Biochemist: The target is an acyl carrier protein from Lactobacillaceae.

Its sequence is: MEKWKKKAIYDRVVTIVTDHFELEPEKVTGDLNFLTDIDADSIDFVELVLEMEDEFGAEISDEAAETLVTINSTVDYIYNHQSK

The starting minibinder is: SMSLEDIGEALARVVADLKEYQDVPEAYPGLIATFEALQAELQAKEARVPAMSGEDQLEWDRLRRHVGAHLRFARFQNEMFEEAAANQ

Computed backbone of the complex, before any changes:
């Protein structure tokens, strides 16, 4: 299983985010903003990015991580930067 | 020297400490020193990584990323605390 389909990435990202922040998955949308819609501190965000990398086999540079502020933008990044 | 399993266990403990003491400036020198020691342990293994099992190569890389990210965070937070103290 070397490549993820976008829907599968979305579902797993929602699971990771909702488990980390104890949110109800059915109330989460793709435009959920980690900075404005959840009161995430900086260490939460660091660990969230690490969990994404672990799960998807993607490497997310510190610069790229600063642009991943919603579920949708995170899904799009992972989808487009998957290893073969 | 530490095994990858030992490094993983030590990392989990220092991360828990970082979360517990993240607003305690006096904790940061010790936290940083611990992350630096774990990073050094991982760096010492780097030349041997190509000879490891595929599973161990993935774990070494995971630990390297986790230690590095938490160390950068801890250093940044410590600098912010030192700047705040200097401005009082």
């Amino acid at each position: 299983m070397e490549k993820w389909k976008k829907k599968a990435i979305y579902d797993r990202v929602v699971t990771i985010v909702t488990d980390h922040f104890e949110l109800e998955p059915e109330k989460v949308t793709g435009d959920l903003n980690f900075l404005t819609d959840i009161d995430a501190d900086s260490i939460d965000f660091v660990e969230l990015v690490l969990e994404m990398e672990d799960e998807f086999g993607a490497e997310i540079s510190d610069e790229a991580a600063e642009t991943l502020v919603t579920i949708n933008s995170t899904v799009d990044y992972i989808y487009n930067h998957q290893s073969k | 020297s530490m095994s990858l399993e030992d490094i993983g266990e030590a990392l989990a403990r220092v991360v828990a400490d970082l979360k517990e003491y993240q607003d305690v400036p006096e904790a940061y020198p010790g936290l940083i020193a611990t992350f630096e020691a774990l990073q050094a342990e991982l760096q010492a293994k780097e030349a041997r990584v190509p000879a490891m099992s595929g599973e161990d190569q993935l774990e070494w890389d995971r630990l390297r990323r986790h230690v590095g990210a938490h160390l950068r965070f801890a250093r940044f937070q410590n600098e912010m605390f030192e700047e705040a103290a200097a401005n009082q």

Structural biologist: All structures and effects discussed here are computed predictions, and real binding may differ.

Biochemist: The first variant is L18Y + F73Y. The binder's L18, in helix 1, grazes target I43, while F73, in helix 3, rests against target S42, I43 and V46. Which is predicted to bind more tightly, this variant or the starting design, our reference?

Structural biologist: Neither; they look equivalent, so the reference stays. Y18 and the binder's Q22 settle against target I43, but Y73 keeps only V46, and the binder's H70 loses its hydrogen bond to target E47. The gains and losses may cancel.

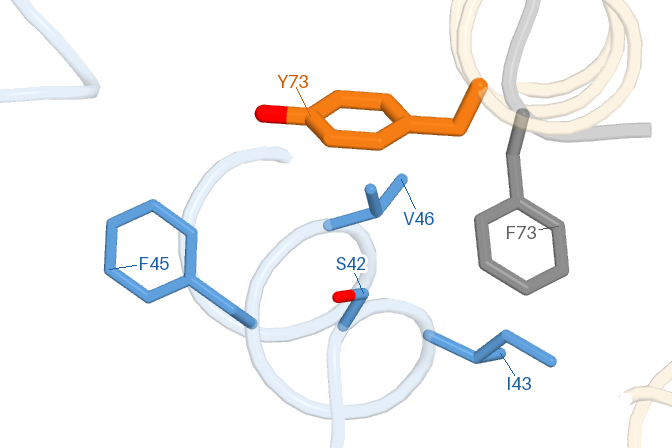
F73Y beside target S42, I43, F45 and V46, with the old side chain gray, the new one orange and target residues blue. Only one of the repeated predictions is pictured each time, with dashes for its possible hydrogen bonds; the text goes by what most predictions agree on, which may be fewer bonds.

Biochemist: The binder's Q22 sits in a loop, just brushing target D41 and I43. Would Q22R strengthen the grip?

Structural biologist: Yes, it strengthens predicted binding, and this variant becomes the reference. R22 forms a salt bridge with target D41. Pairing a positive charge with that carboxylate, which neutral glutamine cannot do, probably explains the gain in this particular design.

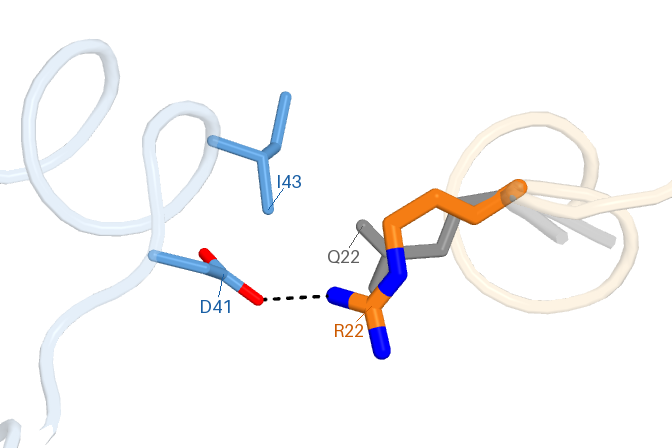
Q22R with target D41 and I43.

Biochemist: Q39 and A51, in the binder's helix 2, have no lasting contact with the target. If Q39E + A51G were made, would it lose grip?

Structural biologist: No, its modelled grip stays about the same, and neither mutation is kept. The new residues don't engage the target either, which probably explains the indifference.

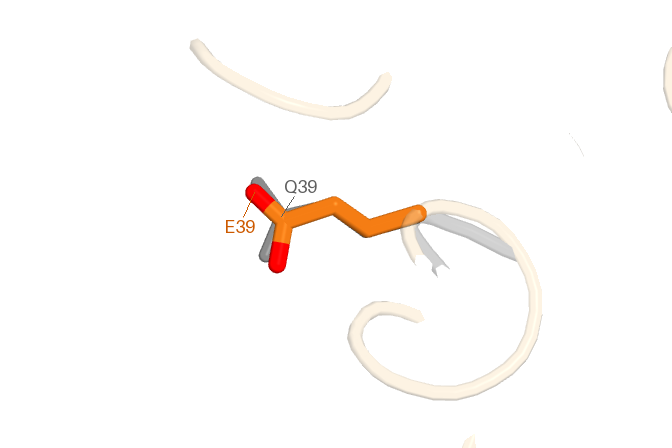
Q39E, with no target residue near enough to be drawn.

Biochemist: L18Y + R72N changes the leucine that grazes target I43 and a helix 3 arginine that lies against target D62 in a salt bridge. Is predicted binding lower or higher?

Structural biologist: Lower, so the reference stands. Y18 and the binder's R22 lean on target I43, but N72 makes no stable contact. The binder's R65 also loses its packing with target E53 and E59, and H66 its packing with D54. Shortening residue 72 may unsettle helix 3, though this variant cannot separate the mutations.

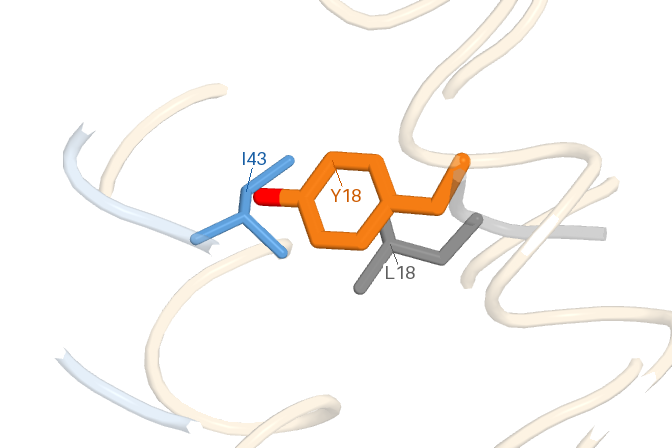
L18Y next to target I43.

Biochemist: The binder's E20, in helix 1, has no regular target partner, while H70, in helix 3, hydrogen-bonds to target E47. Briefly, what is the expected effect of E20K + H70M?

Structural biologist: It is expected to diminish binding greatly, and is dropped. K20 stays unengaged, and M70 meets target I43 and V46. Elsewhere, binder K19, R22 and H66 gain contacts, but the salt bridges from R22 to target D41 and from R64 to target E59 disappear, as does R65's packing with E53. That rearrangement may be the cost, but I can't assign it to either mutation alone.

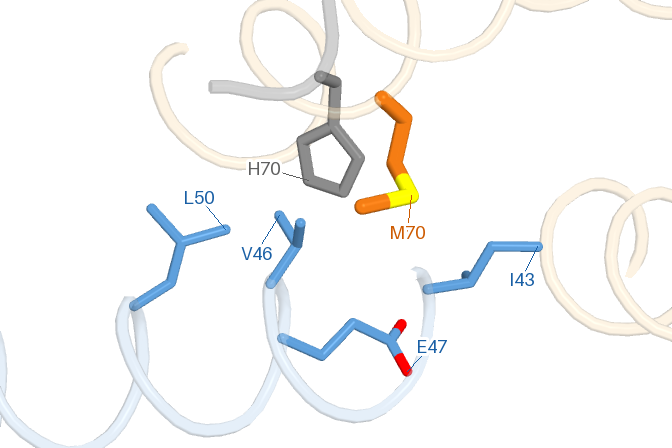
H70M among target I43, V46, E47 and L50.

Biochemist: The binder's R62, in helix 3, lies against target D54. In the model, does R62P tighten or loosen the complex?

Structural biologist: It loosens it severely, so R62 stays. The binder can no longer be placed reliably, leaving no new contacts to describe. Proline lacks a backbone amide hydrogen and restricts the chain, so it plausibly distorts this helix.

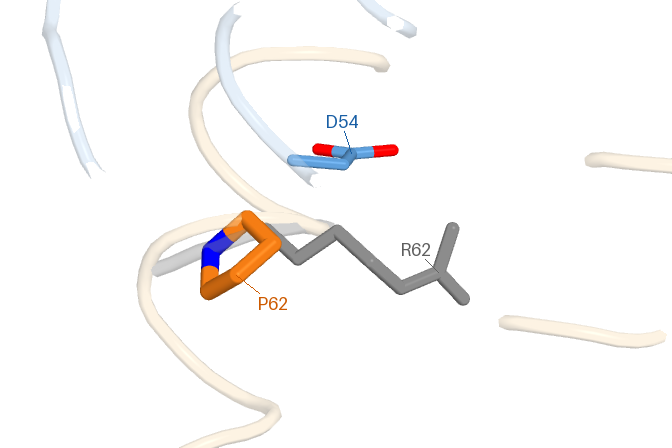
R62P near target D54, with the variant superimposed on the earlier design's pose.

Biochemist: R65, also in the binder's helix 3, touches target E53 and E59 and forms salt bridges with E53 and D54. Which should bind more tightly, R65K or the reference?

Structural biologist: The reference, by a wide predicted margin, and it is retained. The variant has no trustworthy bound arrangement. Since lysine keeps the positive charge, I infer that this acidic patch needs arginine's reach and its broad guanidinium group, which can engage neighbouring carboxylates together.

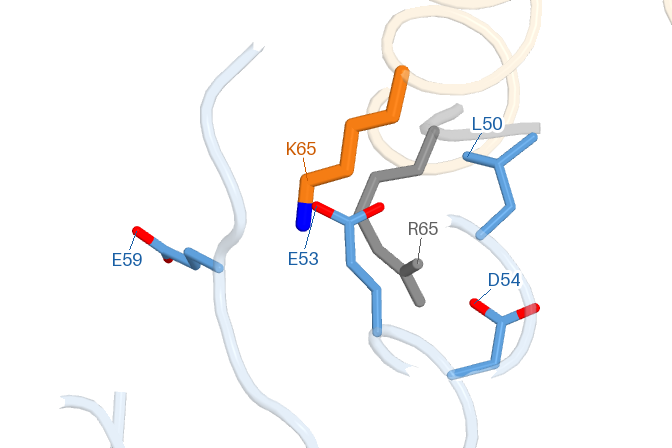
R65K with target L50, E53, D54 and E59.

Biochemist: R65S + H70M replaces that same arginine and the histidine bonded to target E47. Would it strengthen the binder's hold?

Structural biologist: No, the predicted hold is far weaker, and neither mutation is carried forward. Where the binder sits becomes uncertain. Serine is presumably too short to span the target's acidic patch, and it has no charge, though H70M may contribute too.

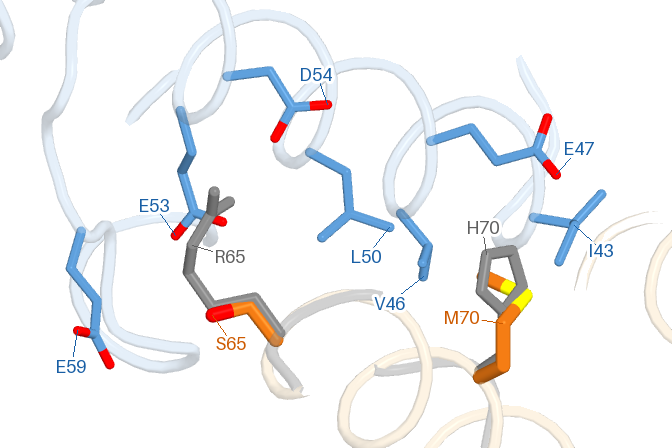
R65S + H70M overlaid on the earlier design's pose, with target I43, V46, E47, L50, E53, D54 and E59.

Biochemist: Back to the binder's R72, which pairs with target D62. If R72H were made, would it lose grip?

Structural biologist: No, its predicted grip is about the same, and the reference stays. H72 only skims target D62, and the binder's R65 slips off target E59. The salt bridge from position 72 therefore seems dispensable, and its loss alone is unlikely to explain L18Y + R72N.

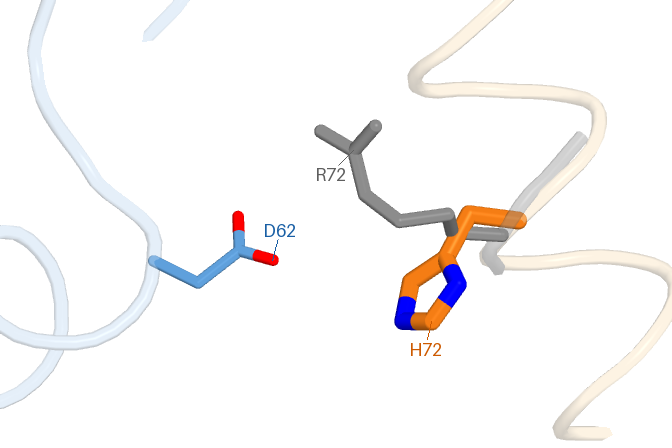
R72H beside target D62.

Biochemist: R65E alters the binder arginine that bridges target E53 and D54. Is modelled binding lower or higher afterwards?

Structural biologist: Much lower, so R65 remains. No dependable complex emerges. The likely cause is repulsion, since glutamate would bring a negative charge up to target E53, D54 and E59.

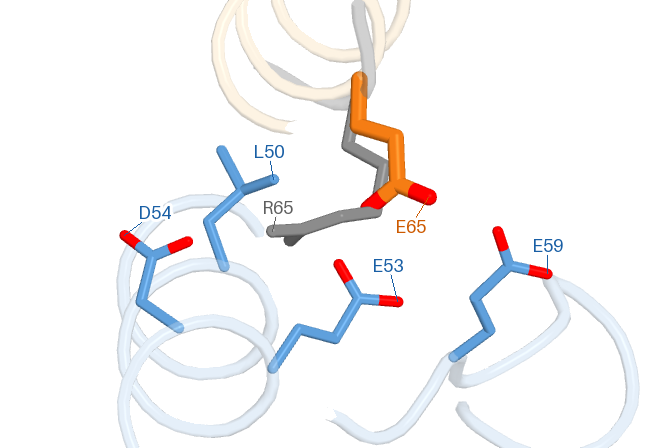
R65E with target L50, E53, D54 and E59.

Biochemist: In the binder's helix 3, H66 touches target L50 and D54 and hydrogen-bonds to D54, while A69 rests on L50. In short, what should H66Y + A69R do?

Structural biologist: It is expected to diminish binding sharply, and the reference is unchanged. Yet Y66 keeps the histidine's contacts, and R69 lies along target V49 and L50, forms salt bridges with E53 and D62, and hydrogen-bonds to the I60 backbone. Binder H70 gains target V46, while R65 loses E59. These contacts don't explain the result; the bulkier pair may introduce strain.

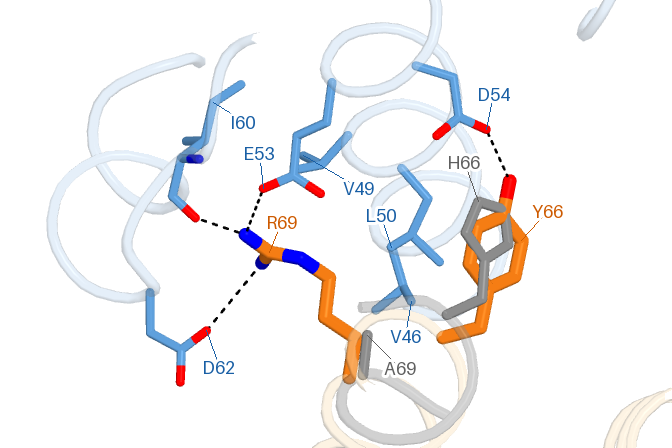
H66Y + A69R with target V46, V49, L50, E53, D54, I60 and D62.

Biochemist: R65H + H66L changes the binder's arginine at target E53, D54 and E59, and its histidine at L50 and D54. Does the modelled complex tighten or loosen?

Structural biologist: It loosens greatly, and the pair is discarded. The binder's placement is too uncertain to read contacts. Histidine is shorter than arginine and mostly neutral, and leucine's side chain cannot hydrogen-bond to target D54, so either could hurt.

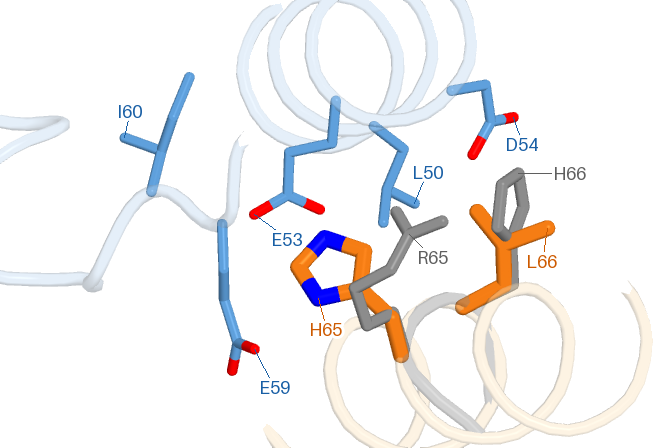
R65H + H66L laid over the earlier design's pose, with target L50, E53, D54, E59 and I60.

Biochemist: A69R + H70W replaces the alanine on target L50 and the histidine bonded to target E47. Which is predicted to bind more tightly, variant or reference?

Structural biologist: The variant, by a large margin. It becomes the reference, with Q22R still included. R69 runs across target V46, V49 and L50, forms salt bridges with E53 and D62, and hydrogen-bonds to the I60 backbone. W70 gives up the hydrogen bond but covers target V46, E47 and L50, and binder R22 now also rests on target I43. Together the new side chains probably bury a hydrophobic patch while pairing with its acidic rim. A69R also appeared alongside H66Y, so the surrounding residues evidently matter.

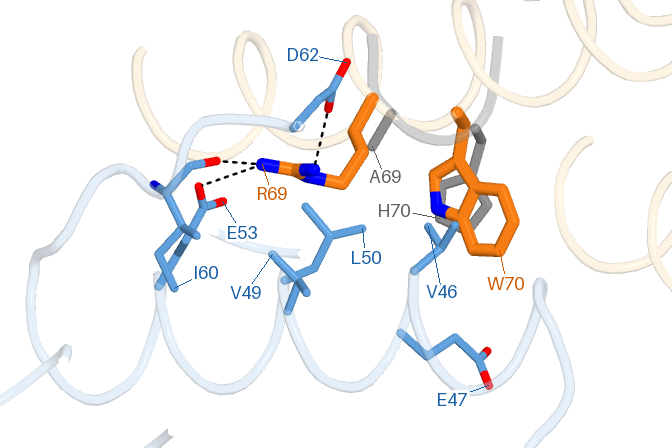
A69R + H70W with target V46, E47, V49, L50, E53, I60 and D62.

Biochemist: The binder's R22 now has both its salt bridge to target D41 and contact with I43. Would R22E strengthen the grip?

Structural biologist: No, predicted binding stays roughly where it was, and R22 is retained. E22 loses the bridge but still touches target I43. Tolerating a charge reversal suggests the bridge matters little now, perhaps because the remodelled helix 3 dominates.

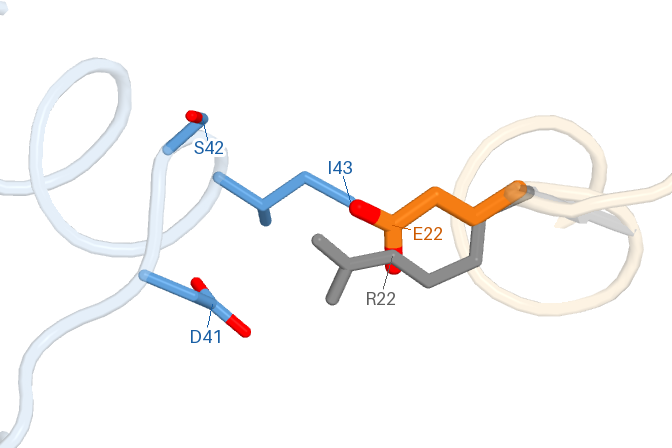
R22E near target D41, S42 and I43.

Biochemist: R22Q + A51G restores glutamine in place of the arginine at target D41 and I43, and changes a helix 2 alanine without target partners. Would it lose grip?

Structural biologist: No, its computed grip is essentially unchanged, as is the reference. Q22 lies against target I43, and G51 remains unengaged. The earlier advantage of arginine appears to depend on the rest of the interface.

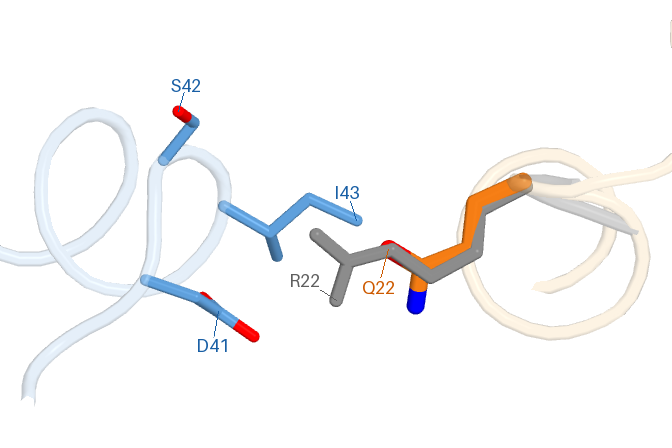
R22Q near target D41, S42 and I43.

Biochemist: R22L + F73Y changes that loop arginine and the phenylalanine against target S42, I43 and V46. Is predicted binding lower or higher?

Structural biologist: Neither; it is essentially the same, so these aren't kept. L22 touches target I43, while Y73 preserves the ring's contacts and adds a hydrogen bond to target S42. That bond may merely repay the cost of taking the hydroxyl out of water.

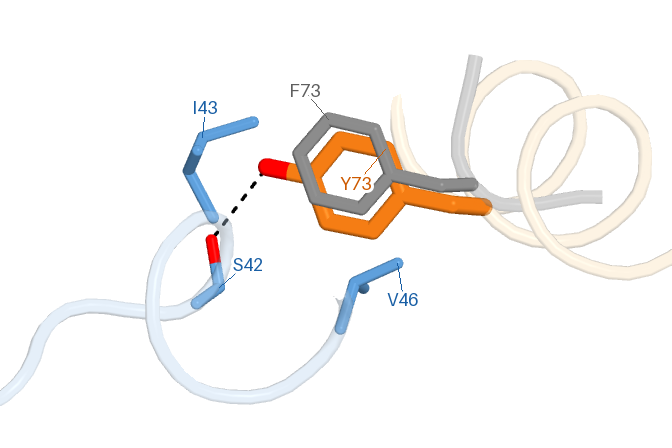
F73Y against target S42, I43 and V46.

Biochemist: What is expected from R22V, which again removes the arginine contacting target D41 and I43?

Structural biologist: No appreciable effect on binding is expected, and the reference holds. V22 keeps only the contact with target I43, for which a small nonpolar side chain seems sufficient.

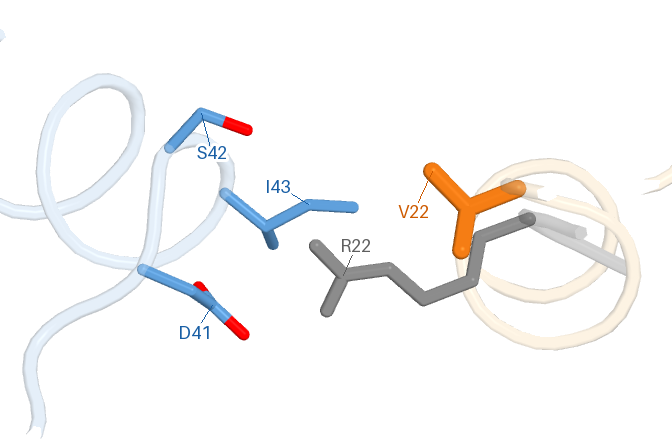
R22V beside target D41, S42 and I43.

Biochemist: And R22I, replacing the same partner of target D41 and I43: does it tighten or loosen the complex?

Structural biologist: Neither; the modelled complex is about as tight, so R22 stays. I22 also sits against target I43. Charged, polar and nonpolar residues all make this contact, which may be why they are interchangeable here.

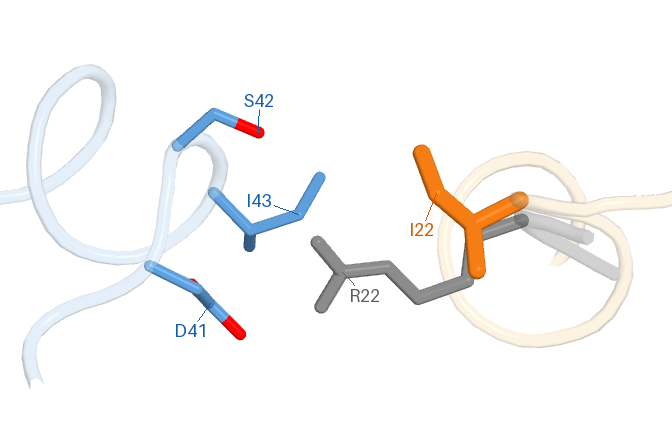
R22I beside target D41, S42 and I43.

Biochemist: The binder's R69 spans target V46, V49 and L50 and reaches E53, D62 and the I60 backbone. Which should bind more tightly, R69V or the reference?

Structural biologist: The reference is predicted to bind far more tightly, so R69 stays. V69 touches only target L50. Binder R64 also loses its salt bridge to target E59, and R65 its packing with E53 and E59. This single mutation suggests that arginine's length and charge both anchor position 69 and steady its neighbours.

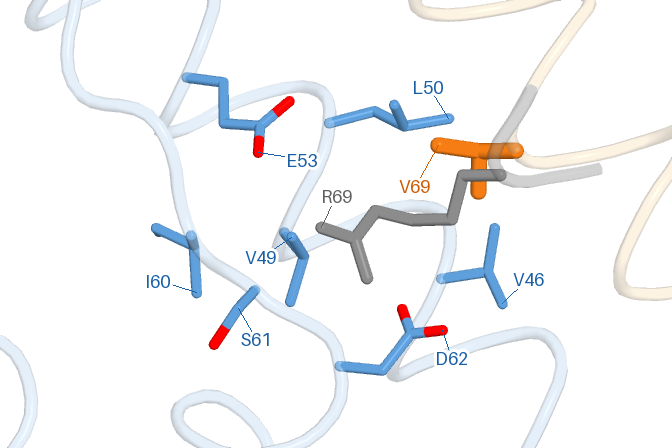
R69V with target V46, V49, L50, E53, I60, S61 and D62.

Biochemist: Which design comes out best overall?

Structural biologist: The one carrying Q22R + A69R + H70W. It is predicted to bind far better than the start, and its interface is modelled with confidence.

Its sequence is: SMSLEDIGEALARVVADLKEYRDVPEAYPGLIATFEALQAELQAKEARVPAMSGEDQLEWDRLRRHVGRWLRFARFQNEMFEEAAANQ

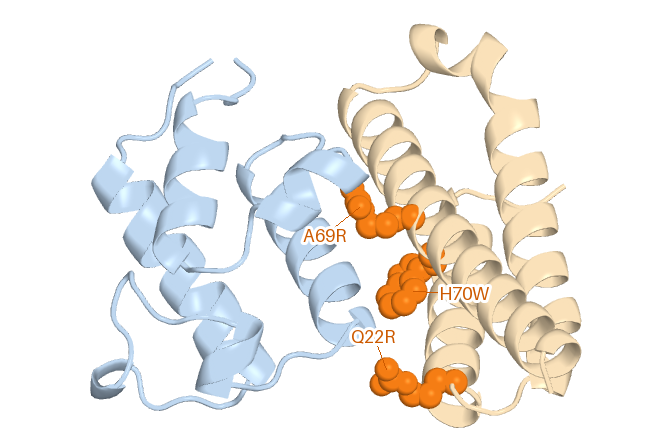
The whole final complex, with the target pale blue, the binder pale orange and side chains that differ from the start as orange spheres.

Biochemist: So what does this target want from a binder?

Structural biologist: The predictions favor a helix that covers the target's hydrophobic I43, V46, V49 and L50 while bringing arginines to its acidic E53, D54, E59 and D62. Binder positions 65 and 69 have the clearest need for arginine. R69 is favored together with a large aromatic, W70, whose separate contribution is untested. H66 and the ring at 73 complete the cover, with K19, R62 and R64 meeting acidic target residues around it. Position 72 accepts histidine, position 73 appears to accept tyrosine, and position 22 tolerates varied side chains once R69 and W70 are present.

The predictions argue against proline at 62, valine at 69, and replacing R65, even with lysine. Methionine at 70, asparagine at 72, and tyrosine or leucine at 66 also merit caution, although each fares poorly in a paired variant and is never examined alone.